Researcher: The target is a carboxymuconolactone decarboxylase-like domain-containing protein.

Target sequence: MNEEKETCQVKQETAAGNREKLSIYENESIRSNIEQLTIELSEQKEFNHFILDEKQKAISTLSSLITKGNCDEELKTHFEQALHIGLSVIEIMEIIKHCTKVAGFPHSINALFIFQNLLDENK

Starting minibinder: GDEDTRELFREAKAEMAADGFREFLEEDDGLSPDEIARIAKEFARAIVDWADRSGLSPEERRRSRRDFLRVFVEKLADHNPELGEVFDEAFA

Backbone model:
Amino acid sequence: MNEEKETCQVKQETAAGNREKLSIYENESIRSNIEQLTIELSEQKEFNHFILDEKQKAISTLSSLITKGNCDEELKTHFEQALHIGLSVIEIMEIIKHCTKVAGFPHSINALFIFQNLLDENK
Amino acid sequence: GDEDTRELFREAKAEMAADGFREFLEEDDGLSPDEIARIAKEFARAIVDWADRSGLSPEERRRSRRDFLRVFVEKLADHNPELGEVFDEAFA
């Protein structure tokens, strides 16, 4: 990832007093507008450029809900979302098993039953 | 298919239950490591087999989640009542 910050001057400081000046000004204005749009799109992408992708965020959410406990309905909803995002059944089961050490067996086994029941309901 | 998925979940439940039983059984000074491993596997297998018995309706299977944990605590308490209390405190 290249964090090159290239600061572009978007201001037009050329002045001319004839028809060619007007033509130049129109071209400079169009180029300036394109440069401004490019900057705004880059800022929007940089603001929206999250290091974690949707699957990684889903893993974090599932792990938090499993550990917090007593979140059966929310956990079911996020299992559904994780499947929709493209996490596989095996991947979700690994997330649940992985949480056992931190969340404790009661919370992790509860999550496994919820996930199994969700899959059974969606047959 | 569906039989493969059911077996995958049965294996996961057994593995997690055995690990859970082992953790609590290790607090019993009267058990060797080999006895702990054997007992944990036996209890985990029994609980999983009980929870997955054929003939249950979908509604009964949803209730079996709570029953699974209760049977787990009962098995611990039958072995050592103090361990059953440790499990209840950890789950709460």
């Amino acid at each position: 990832m290249n964090e090159e910050k290239e600061t572009c001057q978007v201001k037009q400081e050329t002045a001319a007093g004839n028809r060619e000046k007007l033509s130049i000004y129109e071209n400079e204005s169009i180029r300036s507008n394109i440069e401004q749009l490019t900057i705004e799109l880059s800022e929007q992408k940089e603001f929206n450029h999250f290091i974690l992708d949707e699957k990684q965020k889903a893993i974090s959410t599932l792990s938090s809900l499993i550990t917090k406990g007593n979140c059966d309905e929310e956990l079911k909803t996020h299992f559904e979302q994780a499947l929709h995002i493209g996490l596989s059944v095996i991947e979700i089961m690994e997330i649940i098993k992985h949480c056992t050490k931190v969340a404790g067996f009661p919370h992790s086994i509860n999550a496994l039953f919820i996930f199994q029941n969700l899959l059974d309901e969606n047959k | 298919g569906d039989e493969d998925t059911r077996e995958l979940f049965r294996e996961a439940k057994a593995e997690m239950a055995a690990d859970g039983f082992r953790e609590f059984l290790e607090e019993d000074d009267g058990l060797s490591p080999d006895e702990i491993a054997r007992i944990a596997k036996e209890f985990a297998r029994a609980i999983v087999d009980w929870a997955d018995r054929s003939g249950l309706s979908p509604e009964e299977r949803r209730r079996s989640r709570r029953d699974f944990l209760r049977v787990f605590v009962e098995k611990l308490a039958d072995h050592n009542p103090e361990l059953g209390e440790v499990f209840d405190e950890a789950f709460a």

Modeller: All structures and binding effects discussed here are computed predictions rather than measurements.

Researcher: What does L69Q do to the binder?

Modeller: Predicted affinity is lower. Leu69, on the binder's third helix, rests against target Ile109. Glutamine puts a polar amide at that hydrophobic contact, which may be why the mutant cannot be placed with confidence. The starting design remains the reference, the best so far.

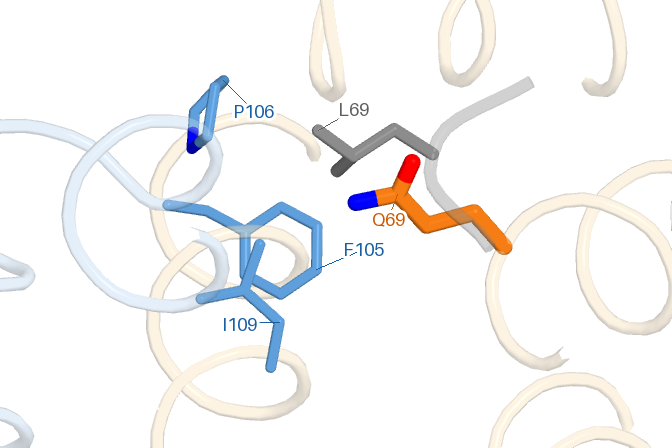
L69Q overlaid on the earlier pose near target Phe105, Pro106 and Ile109, with the old side chain gray, the new one orange and target residues blue. The close-ups each come from a single predicted structure, whose polar contacts are dashed; the description keeps to bonds found in a majority of the models.

Researcher: And K13A/M16I, on the first helix?

Modeller: The pair lowers predicted affinity. In the reference, Lys13 lies against target Phe113 and hydrogen-bonds to Gln116, while Met16 touches target Lys97, Phe105, Ser108 and Ile109. Alanine cannot make that bond, and isoleucine is shorter and more rigid than methionine. The new pose is uncertain, and either substitution could be responsible.

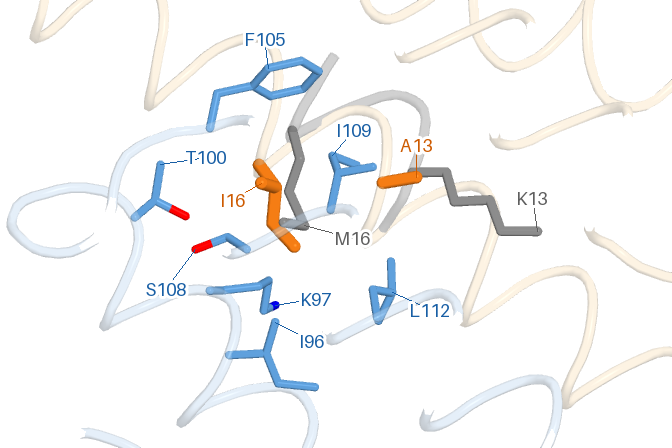
K13A/M16I, with target residues including Lys97, Phe105 and Ile109.

Researcher: What about F9L/L69Q?

Modeller: This mutant has lower predicted affinity and no dependable pose. Phe9, on the first helix, spans target Met93, Leu112, Phe115, Gln116 and Leu119. Leucine would cover less of that largely hydrophobic patch, but L69Q is already unfavorable alone, so F9L's share is unknown.

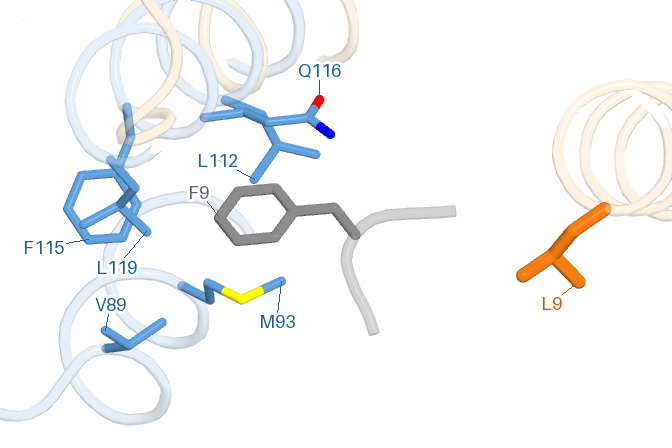
F9L overlaid on the earlier pose, with target residues including Met93, Leu112 and Phe115.

Researcher: How does F72L compare?

Modeller: Its predicted affinity is lower. Phe72, on the third helix, meets target Phe105. Leucine may lack the reach or flat face to replace that ring-to-ring contact, though the mutant's placement is too uncertain to tell.

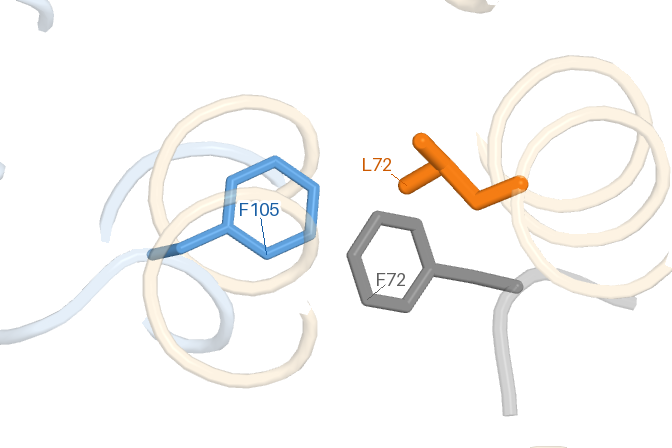
F72L overlaid on the earlier pose beside target Phe105.

Researcher: What happens with I47F/W50Q, on the second helix?

Modeller: Predicted affinity is higher, and this mutant becomes the reference. Neither original residue touches the target consistently. Now the binder shifts, Phe47 settles against target Ile109 and Phe113, and Gln50 meets both of those plus Asn110. Binder Phe43 and Ala46 also reach target Phe105, and binder Lys13 reaches target Leu112, while binder Arg65 loses its links to target Asp72 and Asn110. Bringing the second helix onto this hydrophobic surface probably outweighs that loss, but the two substitutions cannot be credited separately.

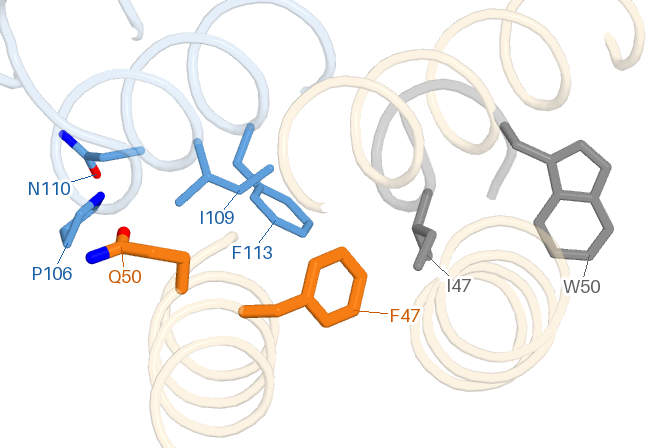
I47F/W50Q, with the old binder overlaid on the new pose, near target Pro106, Ile109, Asn110 and Phe113.

Researcher: How does G1D/K13L fare against that reference?

Modeller: Predicted affinity is much lower, and the pose becomes unreliable. Gly1, at the binder's tip, has no consistent contact. Lys13 lays its carbon chain along target Ile109, Leu112 and Phe113 and hydrogen-bonds to Gln116. Leucine offers the hydrophobic character without the bonding group, a plausible cost, although the new negative charge at position 1 could also matter.

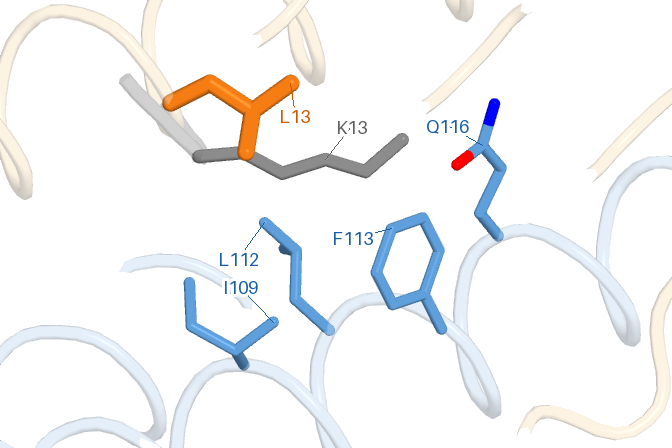
K13L with target Ile109, Leu112, Phe113 and Gln116.

Researcher: What about D19E?

Modeller: Predicted affinity is essentially unchanged, so the reference stays. Asp19, on the first helix, makes no regular contact, and the longer glutamate only grazes target Lys97. The charges are complementary, but so marginal a contact seems to add little.

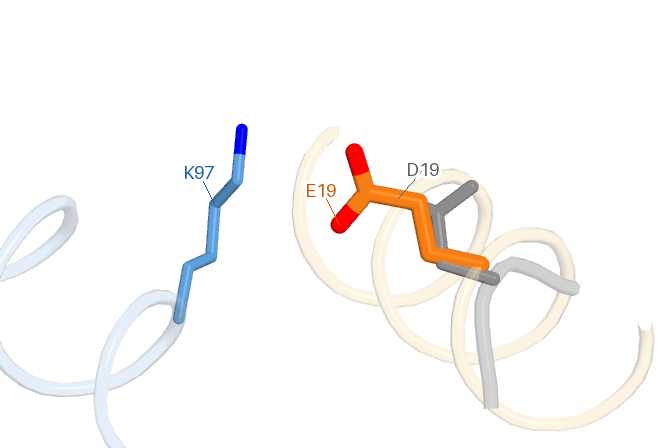
D19E beside target Lys97.

Researcher: And S54M?

Modeller: It gives lower predicted affinity. Ser54, on the second helix, sits against target Phe113. Methionine would ordinarily suit an aromatic neighbor, yet no trustworthy pose emerges. Its extra bulk may be hard to accommodate in this particular design.

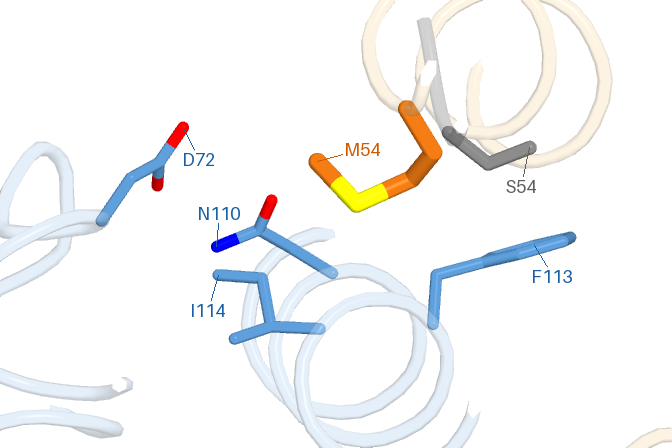
S54M with target Asp72, Asn110, Phe113 and Ile114.

Researcher: What does M16A do?

Modeller: Predicted affinity stays about level, and the reference is kept. Met16 touches target Ile96, Lys97, Phe105, Ser108, Ile109 and Leu112, whereas alanine retains only Phe105. Binder Ala12 picks up target Leu112, and binder Phe9 loses target Val89. The contacts do not explain this tolerance well, but it suggests that a widely connected residue can still be dispensable.

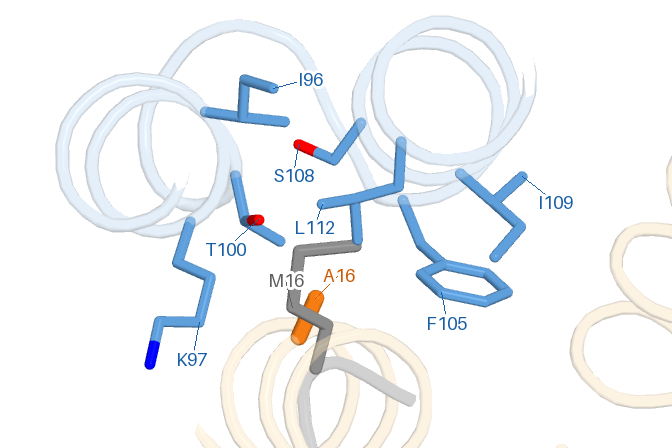
M16A, with target residues including Ile96, Lys97, Phe105 and Leu112.

Researcher: And F43V, on the second helix?

Modeller: Much lower predicted affinity follows, with no settled pose. Phe43 lies against target Phe105. Valine probably cannot reach that ring, and its branching near the backbone is also less suited to a helix.

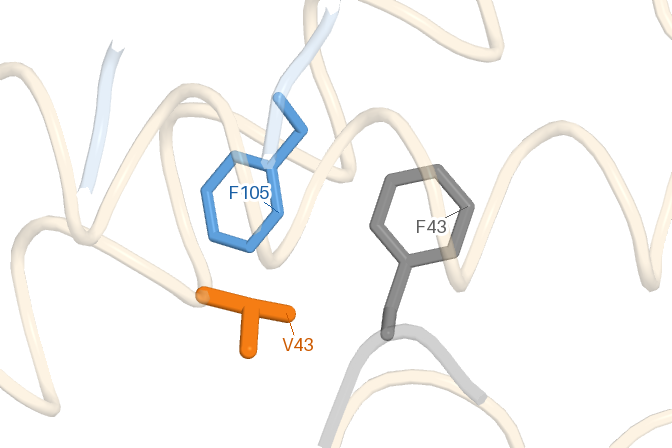
F43V overlaid on the earlier pose beside target Phe105.

Researcher: What is the effect of F9Y?

Modeller: Predicted affinity is far lower. Phe9 nestles among target Val89, Met93, Leu112, Phe115, Gln116 and Leu119. Tyrosine adds just a hydroxyl, yet the binding arrangement becomes uncertain. That group may crowd the patch or be buried without a hydrogen-bond partner.

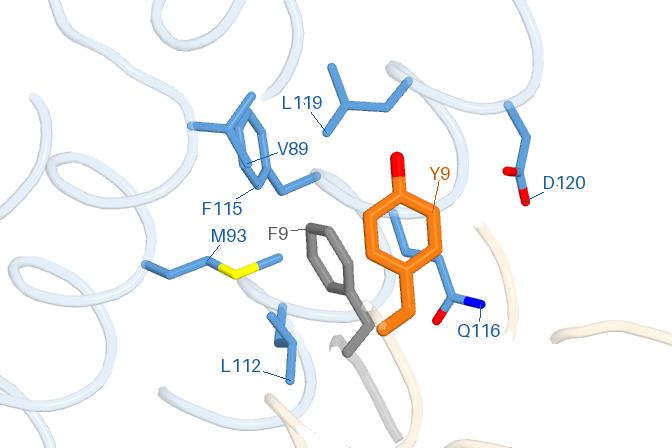
F9Y, with target residues including Val89, Met93, Phe115 and Leu119.

Researcher: How about E15L/E23D, on the first helix?

Modeller: Together they leave predicted affinity much lower. Glu15 forms a salt bridge with target Lys97, and Glu23 rests against target Lys101. Leucine removes one charge, and aspartate shortens the reach of the other. Either could weaken the match to those lysines, and the pose is too doubtful to say which.

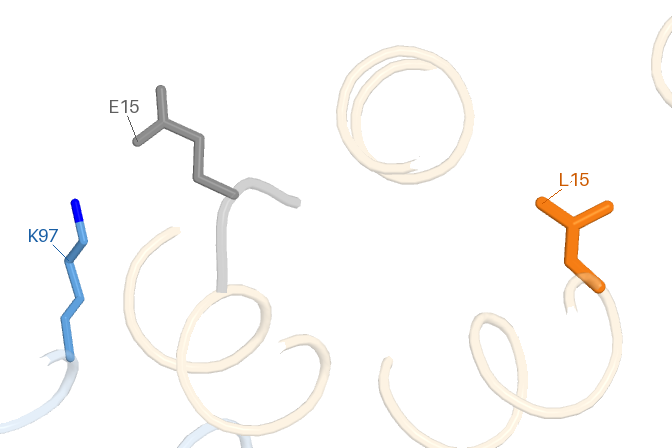
E15L overlaid on the earlier pose beside target Lys97.

Researcher: What does E60F give?

Modeller: A far lower predicted affinity, without a convincing pose. Glu60, on the third helix, hydrogen-bonds to target Gln116. Phenylalanine cannot replace that bond, and its large ring probably suits this polar spot poorly.

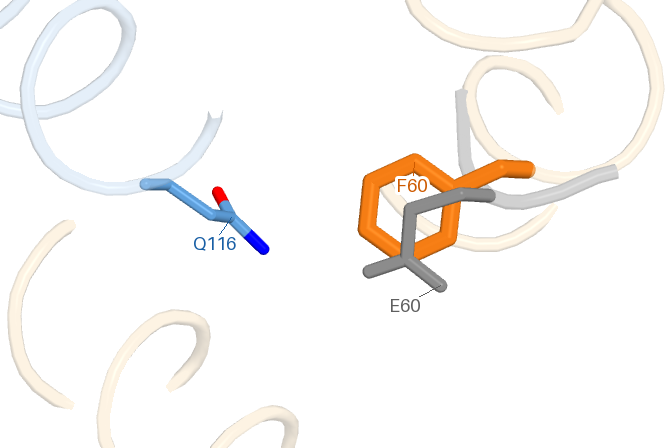
E60F beside target Gln116.

Researcher: And E23D/R53T?

Modeller: Predicted affinity is much lower, and the binder's position is unresolved. Arg53, on the second helix, makes a salt bridge with target Asp72 that short, neutral threonine cannot form. However, E23D again shortens the side chain facing target Lys101. It appears in both unfavorable pairs and never alone, so the blame cannot be divided.

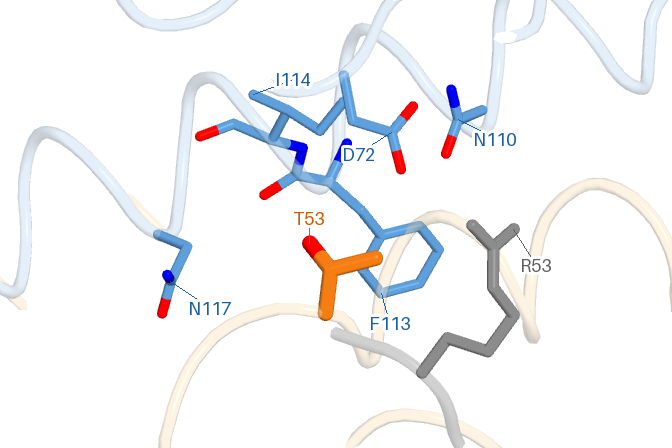
R53T overlaid on the earlier pose, with target residues including Asp72, Asn110 and Phe113.

Researcher: What happens with G1M?

Modeller: The mutant has higher predicted affinity and takes over as the reference, carrying I47F/W50Q with it. Where glycine has no lasting contact, Met1 reaches target Gln116, Leu119 and Asp120. Its flexible, nonpolar side chain likely extends the covered surface next to binder Phe9, which also touches Gln116 and Leu119.

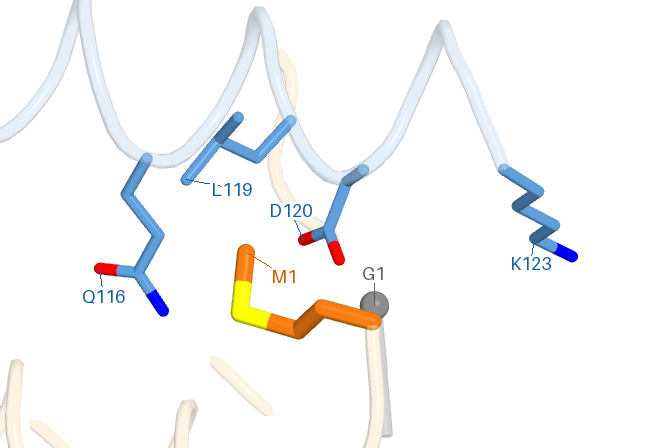
G1M with target Gln116, Leu119, Asp120 and Lys123.

Researcher: How does F9H compare with this reference?

Modeller: Its predicted affinity is far lower, and it cannot be positioned reliably. Histidine keeps a ring but brings polar nitrogens to the patch around target Met93, Leu112 and Phe115. As with tyrosine, the likely problem is polarity in a hydrophobic setting.

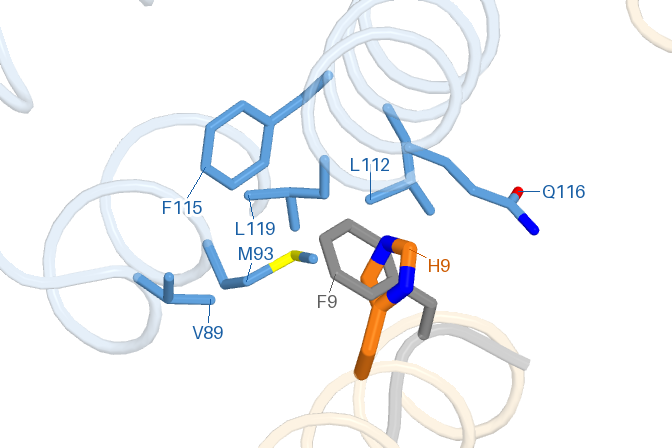
F9H, with target residues including Met93, Leu112, Phe115 and Leu119.

Researcher: What about Q50H?

Modeller: There is no clear change in predicted affinity, so Gln50 stays. Histidine preserves the contacts with target Ile109, Asn110 and Phe113, and adds hydrogen bonds to Asn110 and the backbone of Pro106. Meanwhile, binder Arg53 loses its salt bridge to target Asp72. The gains and the loss may cancel.

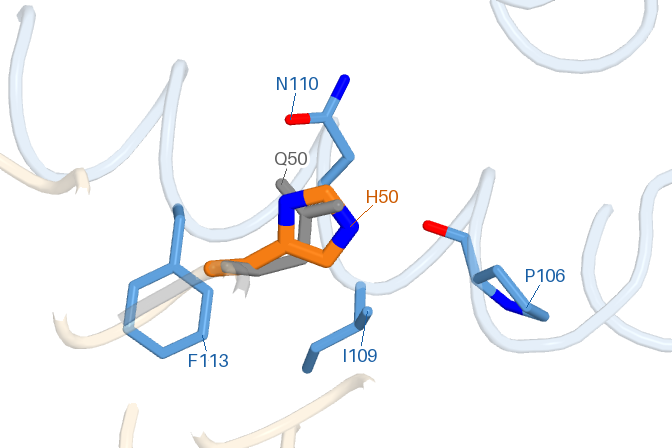
Q50H with target Pro106, Ile109, Asn110 and Phe113.

Researcher: And F9M?

Modeller: Predicted affinity comes out lower. Methionine still touches target Met93, Leu112, Phe115 and Gln116, but loses Val89 and Leu119. Binder Met1 also lets go of target Asp120, and binder Met16 of target Thr100. The cost is smaller than with tyrosine or histidine, suggesting that the site needs a nonpolar side chain and is best filled by phenylalanine's broad ring.

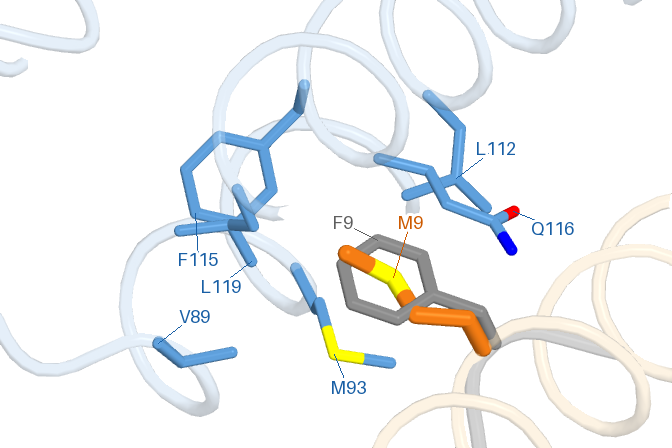
F9M, with target residues including Val89, Met93, Phe115 and Leu119.

Researcher: What does S54M/V73G do?

Modeller: Predicted affinity is much higher, making this the new reference. Met54 keeps serine's contact with target Phe113 and extends to Asn117. Position 73, on the third helix, has no consistent target contact as valine or glycine. Binder Phe47 loses target Phe105, and binder Leu56 loses target Phe113 and Gln116.

These contacts hardly account for so large a gain. Removing valine might let the helices adjust around Met54, but that is conjecture. The earlier, unfavorable S54M mutant lacked both Gly73 and Met1, and V73G never appears alone, so neither substitution can take sole credit.

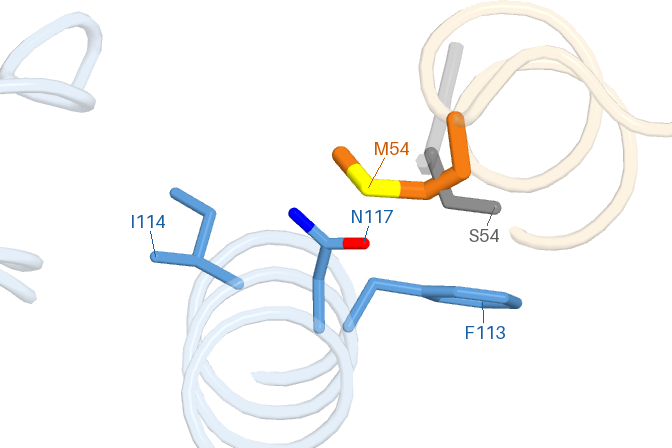
S54M with target Phe113, Ile114 and Asn117.

Researcher: Which design is best overall?

Modeller: That one, carrying G1M/I47F/W50Q/S54M/V73G. Its predicted affinity is far higher than the starting design's, and its interface is modelled with confidence.

Final minibinder: MDEDTRELFREAKAEMAADGFREFLEEDDGLSPDEIARIAKEFARAFVDQADRMGLSPEERRRSRRDFLRVFGEKLADHNPELGEVFDEAFA

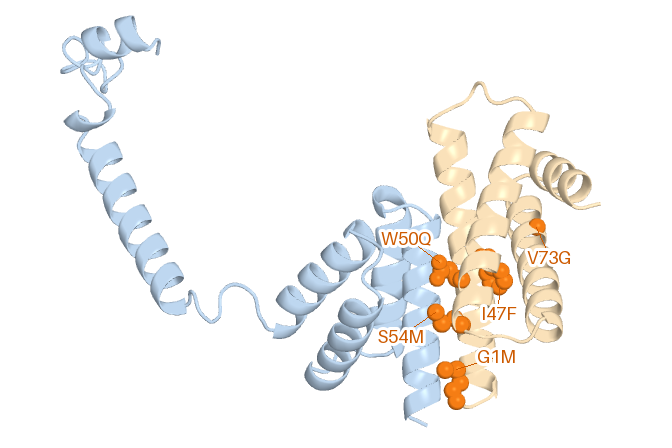
The final complex, with the target pale blue, the binder pale orange and side chains that differ from the start as orange spheres.

Researcher: What does this target want from a binder?

Modeller: The predictions favor covering two largely hydrophobic areas. Around target Met93, Leu112, Phe115 and Leu119, they prefer phenylalanine at binder position 9, with Met1 alongside. Along target Phe105, Ile109 and Phe113, they favor the binder's second helix, presenting Phe43, Phe47 and either glutamine or histidine at position 50. Met54 is favored only in the design that also has Gly73 and Met1.

Around these areas, the predictions support long polar side chains: binder Lys13 and Glu60 toward target Gln116, binder Glu15 and Glu23 toward target Lys97 and Lys101, and binder Arg53 toward target Asp72. Of these, only Glu60 is changed on its own, so the others are less certain. Binder positions 16 and 19 show some tolerance.

The predictions argue against polar rings at position 9, shrinking the aromatics that face target Phe105, and replacing hydrogen-bonding side chains with purely hydrophobic ones.